The target is a YCII-related domain-containing protein.

Target sequence: MLVKQRVASVDRWDAVFRDADLDAIRRQHGLVVTGTYVDGDDPNTVIVVMDMENIDAARQFAASSELAAARERAGANGPPDGVWLGPHQISG

Starting minibinder sequence: SLTDNQVEQYVLFGLGYAKHRGIKDEDAVKEALRVAIQYLKENGEDDGLSKDEILDRIARLARAAVEAEHRDLSDADRDRLIDAVLEYIAKNLQ

All structures and outcomes are computed rather than measured, with each effect drawn from a comparison of predicted interfaces.

## Round 1

Incorporating the binder swaps glycine 16 to leucine and asparagine 92 to tryptophan is predicted to reduce affinity sharply. In the starting design, Gly16 skims target Ala63, Ser64, Ser65 and Ala68, while Asn92 rests on target Pro79. The variant has no reliable placement. Both swaps add bulk near the target, so crowding at either site is plausible.

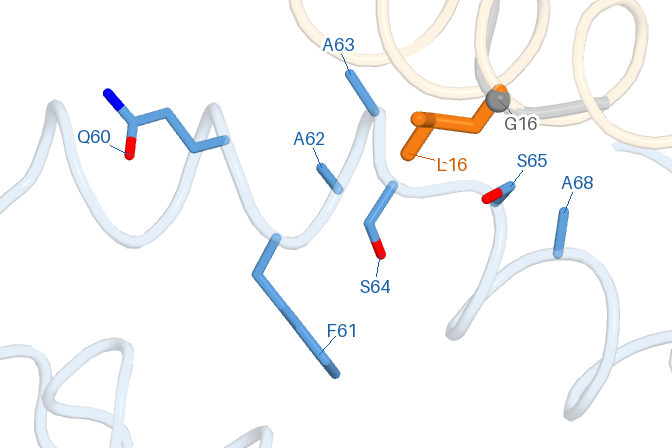
Glycine 16 to leucine, overlaid on the baseline pose near target Ala63 and Ser65, with the old residue gray, the new orange and the target blue. Each close-up shows one of several predicted models, with close polar atoms joined by dashes; the discussion ignores those that don't recur across predictions.

## Round 2

The variant with glutamine 6 to arginine, phenylalanine 13 to tyrosine and histidine 20 to alanine shows a large predicted affinity loss. Binder Gln6 has no stable partner, but Phe13 nestles among target Ala62, Leu67, Arg71, Pro80 and Val83. Binder His20 lies against target Ala68 and Ala69 and hydrogen-bonds to Glu72. Alanine cannot make that bond, a possible cause, although the variant's binding geometry is uncertain.

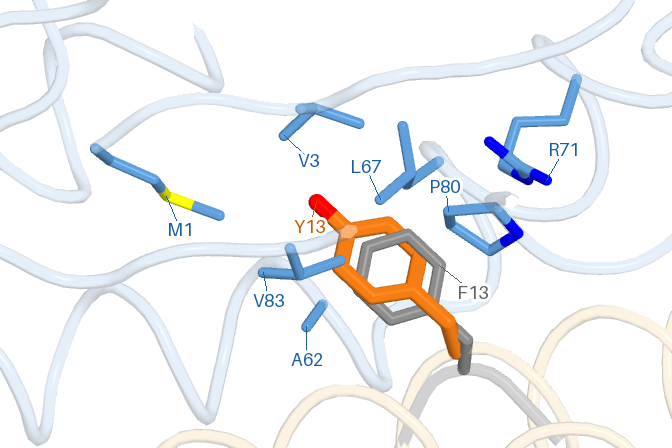
Phenylalanine 13 to tyrosine, among target Ala62, Leu67, Arg71 and Pro80.

## Round 3

Predicted binding under leucine 2 to phenylalanine and tyrosine 88 to glutamate is impaired. Binder Leu2 sits in a loop with no lasting target contact, whereas Tyr88, in helix 4, covers target Gly78 and Pro79. No dependable pose emerges, but a carboxylate is probably a poor substitute for a ring against this loop.

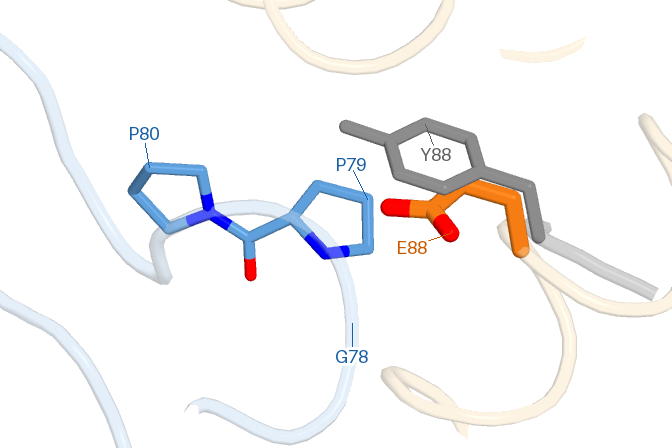
Tyrosine 88 to glutamate, beside target Gly78, Pro79 and Pro80.

## Round 4

With tyrosine 10 to leucine, leucine 12 to phenylalanine and lysine 91 to glutamine, predicted binding goes up, and all three swaps enter the baseline. Where Tyr10 only grazes the target, Leu10 fits against its nonpolar Pro80 and Val83. Phe12 keeps the contacts with target Arg59 and Ala63, and Gln91 adds a hydrogen bond to the backbone of target Gly78.

Elsewhere, binder Asn5 engages target Ile55 and Arg59, and binder Gln6 bonds to the backbone of target Val83, which binder Phe13 no longer touches. Better packing and backbone bonding may both contribute, but no swap can be credited alone.

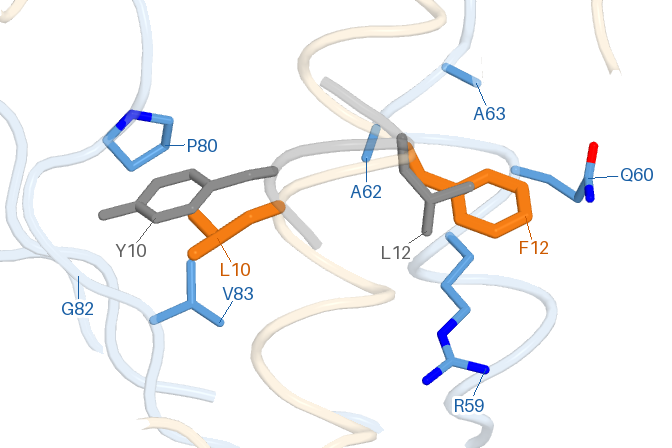
Leucine 12 to phenylalanine and tyrosine 10 to leucine, with target Arg59, Ala63, Pro80 and Val83.

## Round 5

Incorporating phenylalanine 13 to tyrosine and histidine 20 to glutamate is expected to reduce affinity greatly. In the baseline, Phe13 contacts target Ala62, Leu67, Arg71 and Pro80, and His20 bonds to target Glu72. Glutamate would replace that bond with a meeting of two negative charges. Repulsion is a reasonable inference, though the variant cannot be placed with confidence.

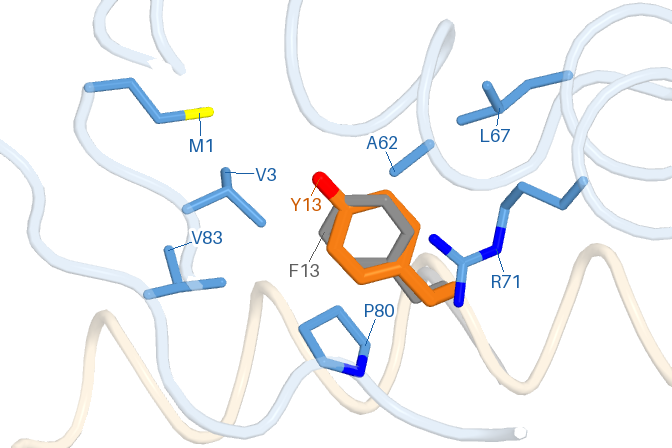
Phenylalanine 13 to tyrosine, overlaid on the baseline pose near target Leu67, Arg71 and Pro80.

## Round 6

Changing phenylalanine 13 to leucine and arginine 21 to histidine gives a large predicted affinity loss. Binder Arg21 has no consistent target partner, so suspicion falls on position 13. Leucine may be too small to span target Ala62, Leu67, Arg71 and Pro80 as the ring does. The new contacts remain unresolved.

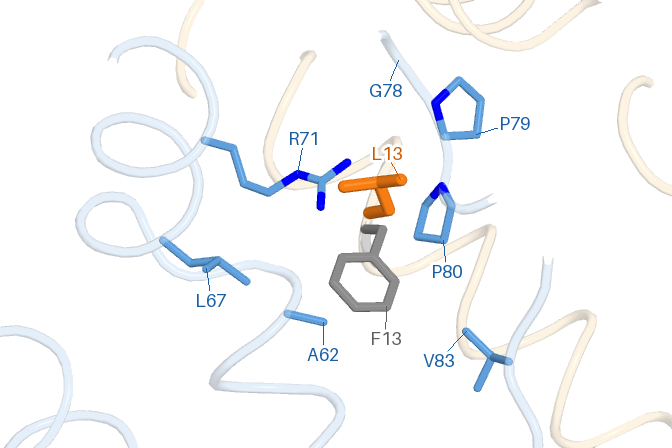
Phenylalanine 13 to leucine, overlaid on the baseline pose near target Ala62, Leu67 and Pro80.

## Round 7

Modelled binding under leucine 10 to asparagine, histidine 20 to asparagine and tyrosine 88 to asparagine is severely impaired. Asn10 and Asn88 only brush the surface around target Pro79 and Pro80 that their predecessors cover. Asn20 bonds to target Ser65 instead of reaching Ala68, Ala69 and Glu72, and binder Asn5 loses target Ile55 and Arg59. The new hydrogen bonds apparently cannot repay the lost packing.

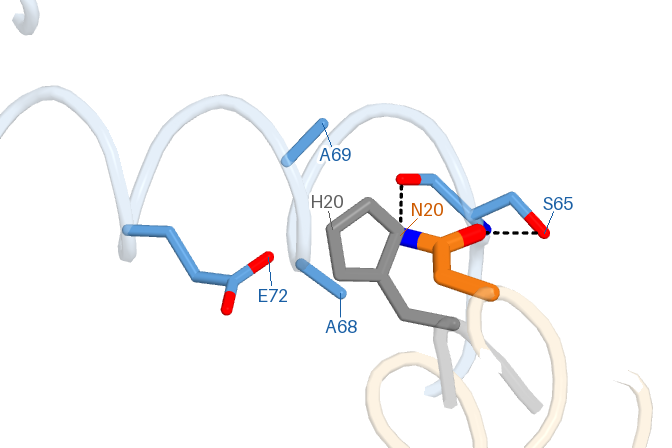
Histidine 20 to asparagine, with target Ser65, Ala68, Ala69 and Glu72.

## Round 8

With glutamate 8 to glutamine, phenylalanine 12 to asparagine and phenylalanine 13 to leucine, predicted binding goes down steeply. Binder Glu8 and Phe12 both lean on target Arg59 in the baseline. The swaps remove a complementary charge and two aromatic rings from helix 1, and leave no trustworthy pose. Leu13 is again suspect, but its share cannot be separated.

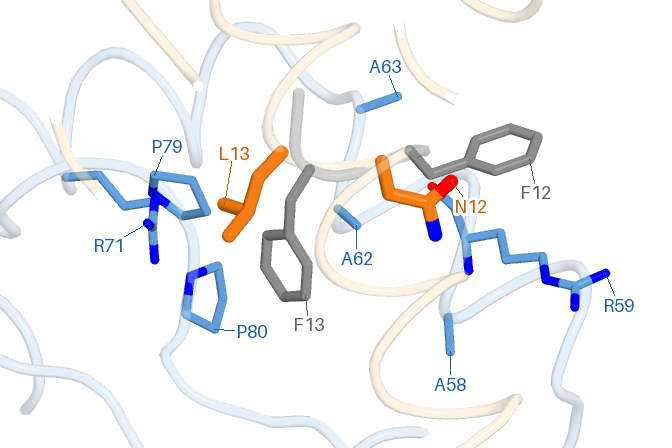
Phenylalanine 13 to leucine and phenylalanine 12 to asparagine, overlaid on the baseline pose near target Arg59, Ala62 and Pro80.

## Round 9

Incorporating phenylalanine 13 to tyrosine and isoleucine 89 to valine is predicted to boost affinity, and both swaps are carried forward. Tyr13 retains target Ala62, Leu67 and Pro80 and trades Arg71 for Met1. Binder position 89 only grazes target Pro79, before and after. Binder Gln6 now packs against target Val83, and binder Lys41 bonds to the backbone of target Asp81.

Tyrosine is therefore compatible with this site, which suggests that the losses in rounds 2 and 5 owe more to removing binder His20.

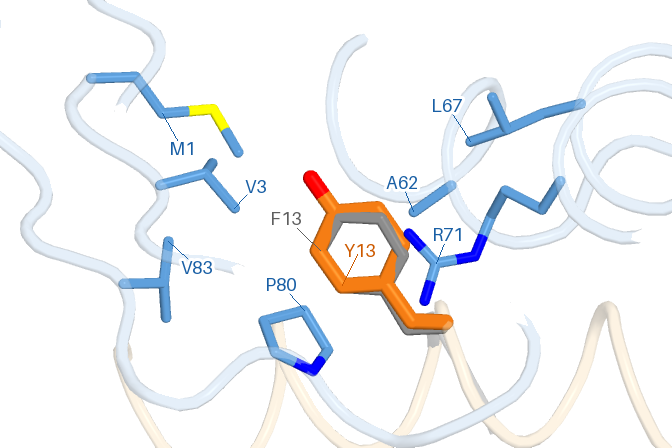
Phenylalanine 13 to tyrosine, among target Met1, Ala62, Leu67 and Pro80.

## Round 10

The variant with glutamate 8 to arginine and tyrosine 88 to phenylalanine shows a large computed affinity loss. Arg8 would put a positive charge beside target Arg59, while Phe88 removes the hydroxyl from a ring lying on target Asn77, Gly78 and Pro79. Repulsion is the simpler explanation, but without a settled pose a role for the hydroxyl stays open.

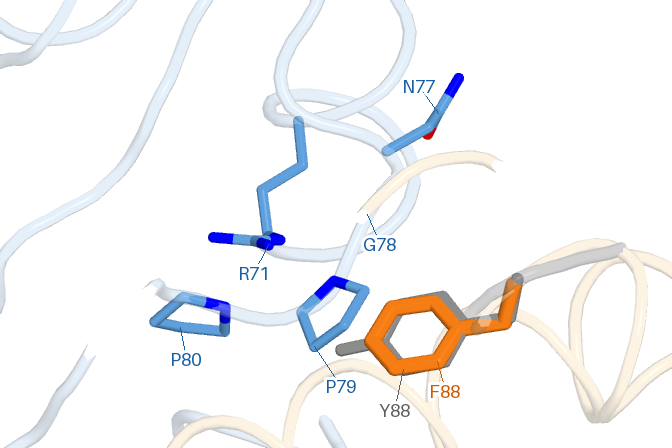
Tyrosine 88 to phenylalanine, overlaid on the baseline pose near target Asn77, Gly78 and Pro79.

## Round 11

Predicted binding under leucine 10 to methionine and lysine 41 to glutamine is roughly preserved, and the baseline is unchanged. Met10 keeps target Val83 and exchanges Pro80 for Gly82. Gln41 gives up the bond to the backbone of target Asp81, and binder Asn5 slips off target Ile55. Position 10 seems to accept another flexible nonpolar chain, and the Lys41 bond appears dispensable here.

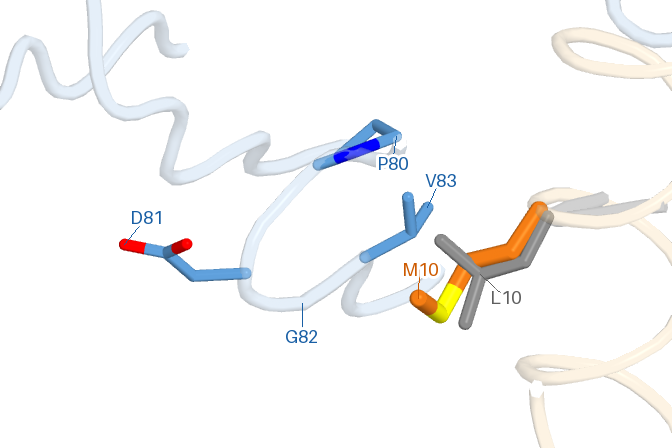
Leucine 10 to methionine, beside target Pro80, Gly82 and Val83.

## Round 12

With phenylalanine 12 to glutamate and lysine 19 to isoleucine, modelled binding falls sharply. Binder Phe12 rests against target Arg59, whereas Lys19 scarcely reaches target Ala63. Although glutamate could in principle pair with arginine, no convincing complex forms. Position 12 may need a broad packing surface more than an opposite charge.

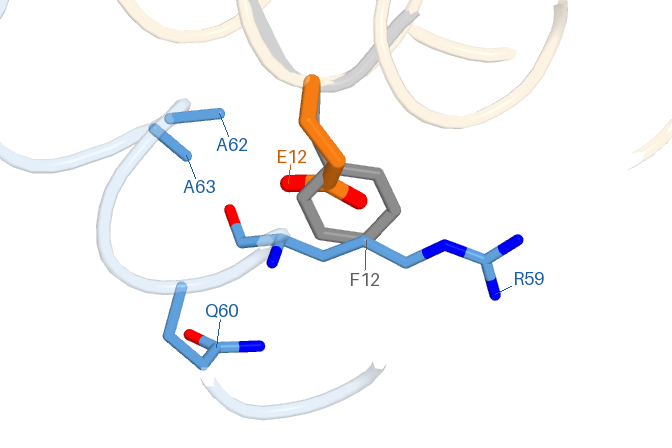
Phenylalanine 12 to glutamate, overlaid on the baseline pose near target Arg59 and Ala63.

## Round 13

Incorporating tyrosine 39 to glutamate, asparagine 43 to arginine and glutamate 45 to alanine is expected to boost affinity, and the variant becomes the baseline. None of these positions, in helix 2 and the following loop, holds a target contact before or after, and binder Asn92 loses its packing on target Gly78. The contacts do not explain the gain. Glu39 and Arg43 are suitably spaced for a helix-stabilizing salt bridge, but this is conjecture.

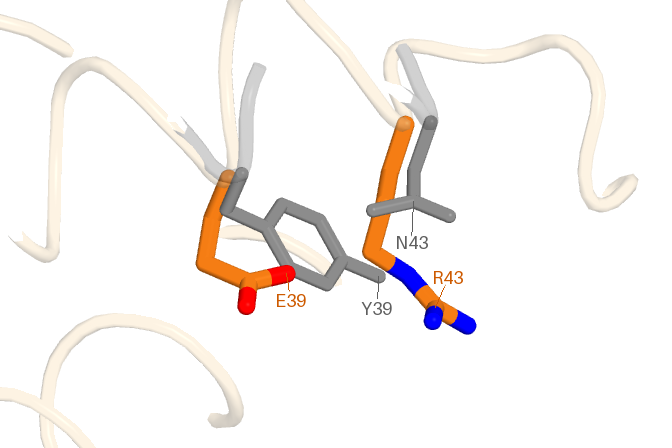
Tyrosine 39 to glutamate and asparagine 43 to arginine, with no target residue near enough to draw.

## Round 14

Changing phenylalanine 12 to leucine and the binder's alanine 68 to isoleucine gives a large predicted affinity loss. Leu12 touches target Arg59, Ala62 and Ala63, and Ile68 in helix 3 now just reaches target Ala63. The binder shifts, its Glu8 gaining a salt bridge to target Arg59 while its Asn5 loses target Ile55 and Arg59 and its Gln9 leaves target Met1. The added contacts seem not to offset those lost early in helix 1.

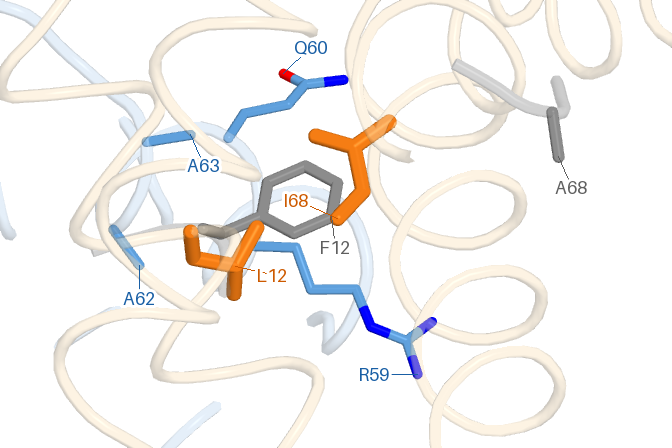
Phenylalanine 12 to leucine and alanine 68 to isoleucine, with target Arg59, Ala62 and Ala63.

## Round 15

Computed binding under leucine 10 to tyrosine, phenylalanine 12 to leucine and aspartate 72 to lysine is strongly impaired. Tyr10 keeps target Pro80 but not Val83, Leu12 meets target Arg59, Ala63 and Trp84, and binder Lys72 stays off the interface. Binder Asn5 loses target Ile55 and Arg59, and binder Gln6 loses its bond to target Val83. Two swaps from round 4 are reversed here, supporting a role for Leu10, Phe12 or both in seating helix 1.

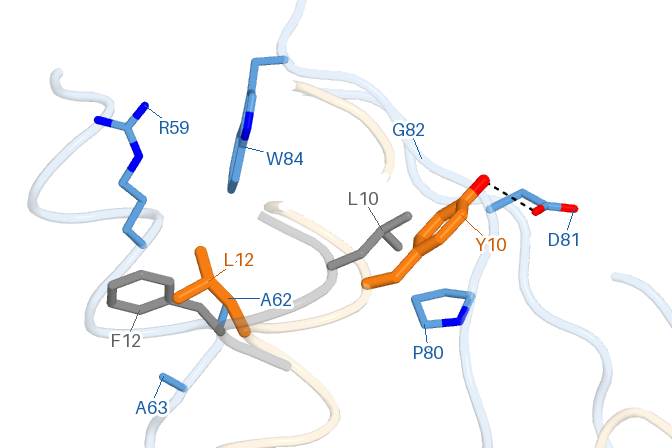
Phenylalanine 12 to leucine and leucine 10 to tyrosine, with target Arg59, Ala63, Pro80 and Trp84.

## Round 16

With leucine 10 to tyrosine, tyrosine 17 to threonine and glutamine 91 to lysine, predicted binding drops far below the baseline. Binder Tyr17 and Gln91 both contact target Asn77, and Gln91 bonds to the backbone of target Gly78. The variant's placement is unreliable, but the swaps may loosen the hold on this loop while disturbing the fit at target Pro80 and Val83.

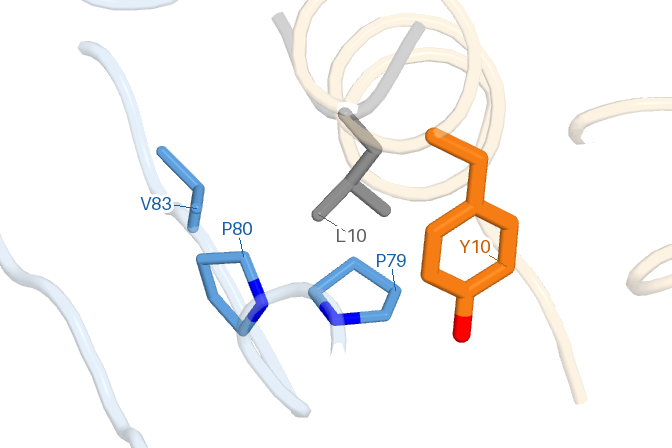
Leucine 10 to tyrosine, beside target Pro79, Pro80 and Val83.

## Round 17

Incorporating asparagine 5 to serine, tyrosine 88 to histidine and asparagine 92 to methionine is predicted to reduce affinity greatly. The shorter Ser5 leaves target Ile55 and Arg59 and merely brushes Leu85. His88 and Met92 disengage from the target's Asn77 to Pro79 stretch, ending the backbone bond to Pro79. The binder moves, and its Gln6 and Gln9 also lose contacts, consistent with weakened anchoring by both helices 1 and 4.

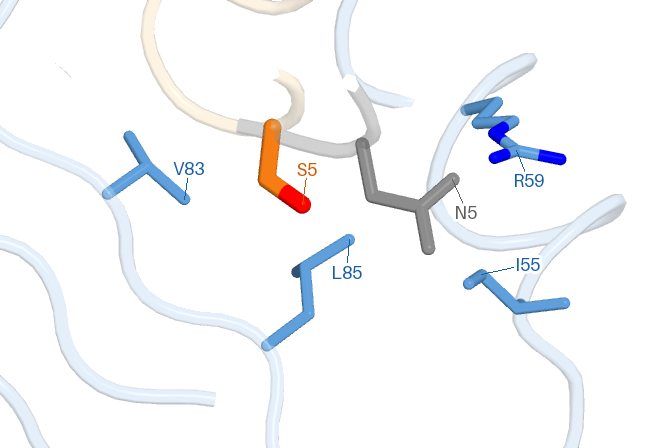
Asparagine 5 to serine, with target Ile55, Arg59, Val83 and Leu85.

## Round 18

The variant with lysine 19 to methionine, leucine 40 to phenylalanine and asparagine 92 to isoleucine shows a large predicted affinity loss. Binder Lys19 and Leu40 lie at the fringe, near target Ala63 and Pro79 respectively. Asn92 bonds to the backbone of target Pro79, which an isoleucine side chain cannot do. That loss or crowding by Phe40 could be responsible, but the pose is too uncertain to tell.

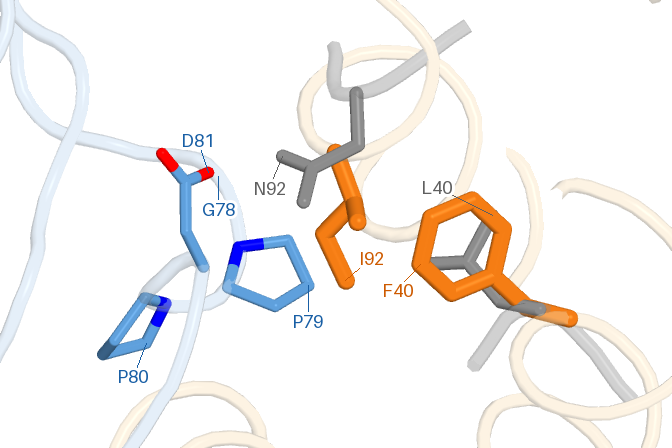
Asparagine 92 to isoleucine and leucine 40 to phenylalanine, overlaid on the baseline pose near target Pro79 and Pro80.

## Round 19

Modelled binding under isoleucine 23 to leucine and the binder's alanine 68 to isoleucine is severely impaired. Position 23 remains out of contact, while Ile68 grazes target Arg59 and Ala63. The binder is displaced: its Asn5 leaves target Ile55 and Arg59 and replaces Gln6 in bonding to the backbone of target Val83. Ile68 also accompanies a shift in round 14, suggesting that bulk here disturbs how the binder sits.

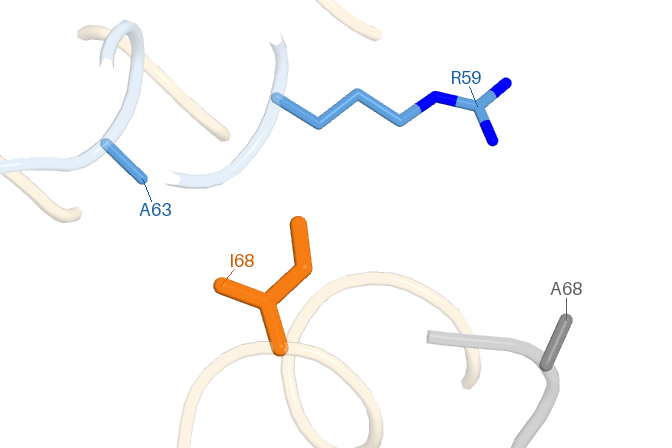
Alanine 68 to isoleucine near target Arg59 and Ala63, with the earlier binder overlaid on the new pose.

## Final design

The best design is the baseline set in round 13, which combines the swaps of rounds 4, 9 and 13 and is predicted to bind far better than the start.

Final sequence: SLTDNQVEQLVFYGLGYAKHRGIKDEDAVKEALRVAIQELKERGADDGLSKDEILDRIARLARAAVEAEHRDLSDADRDRLIDAVLEYVAQNLQ

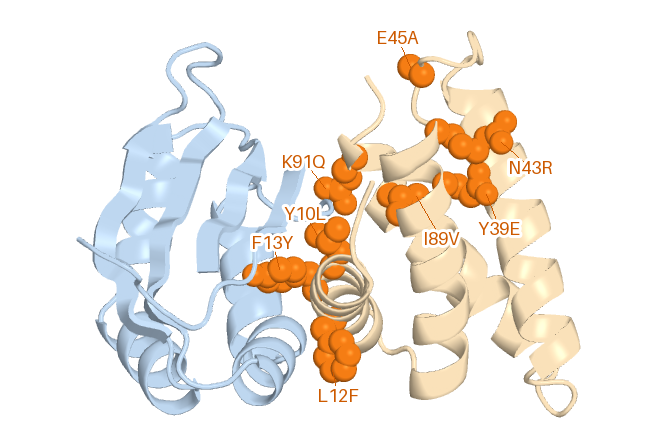
The final complex, with the target pale blue, the binder pale orange and the side chains that differ from the start as orange spheres.

The predictions favor a binder whose helix 1 carries most of the interface while helix 4 holds the target's Asn77 to Pro79 loop. Because every round combines swaps, preferences at single positions are inferences.

At the centre of helix 1, they favor leucine or methionine at position 10 against target Val83, phenylalanine at 12 against target Arg59, and tyrosine or phenylalanine at 13 among target Ala62, Leu67 and Pro80. Polar residues flank this core. Binder Asn5 and Glu8 meet target Arg59, Gln6 bonds to the backbone of target Val83, Gln9 packs against target Met1, Val83 and Leu85, and His20 bonds to target Glu72.

In helix 4, they favor Tyr88 lying across the target loop, with the amides Gln91 and Asn92 bonding to the backbone of target Gly78 and Pro79.

The changes to avoid, by these predictions, are smaller or polar replacements for the nonpolar core at binder positions 10 and 12, loss of the ring at 13, tyrosine at 10, positive charge at 8, removal of His20 or Tyr88, nonpolar residues at 92, and added bulk at 16 or 68.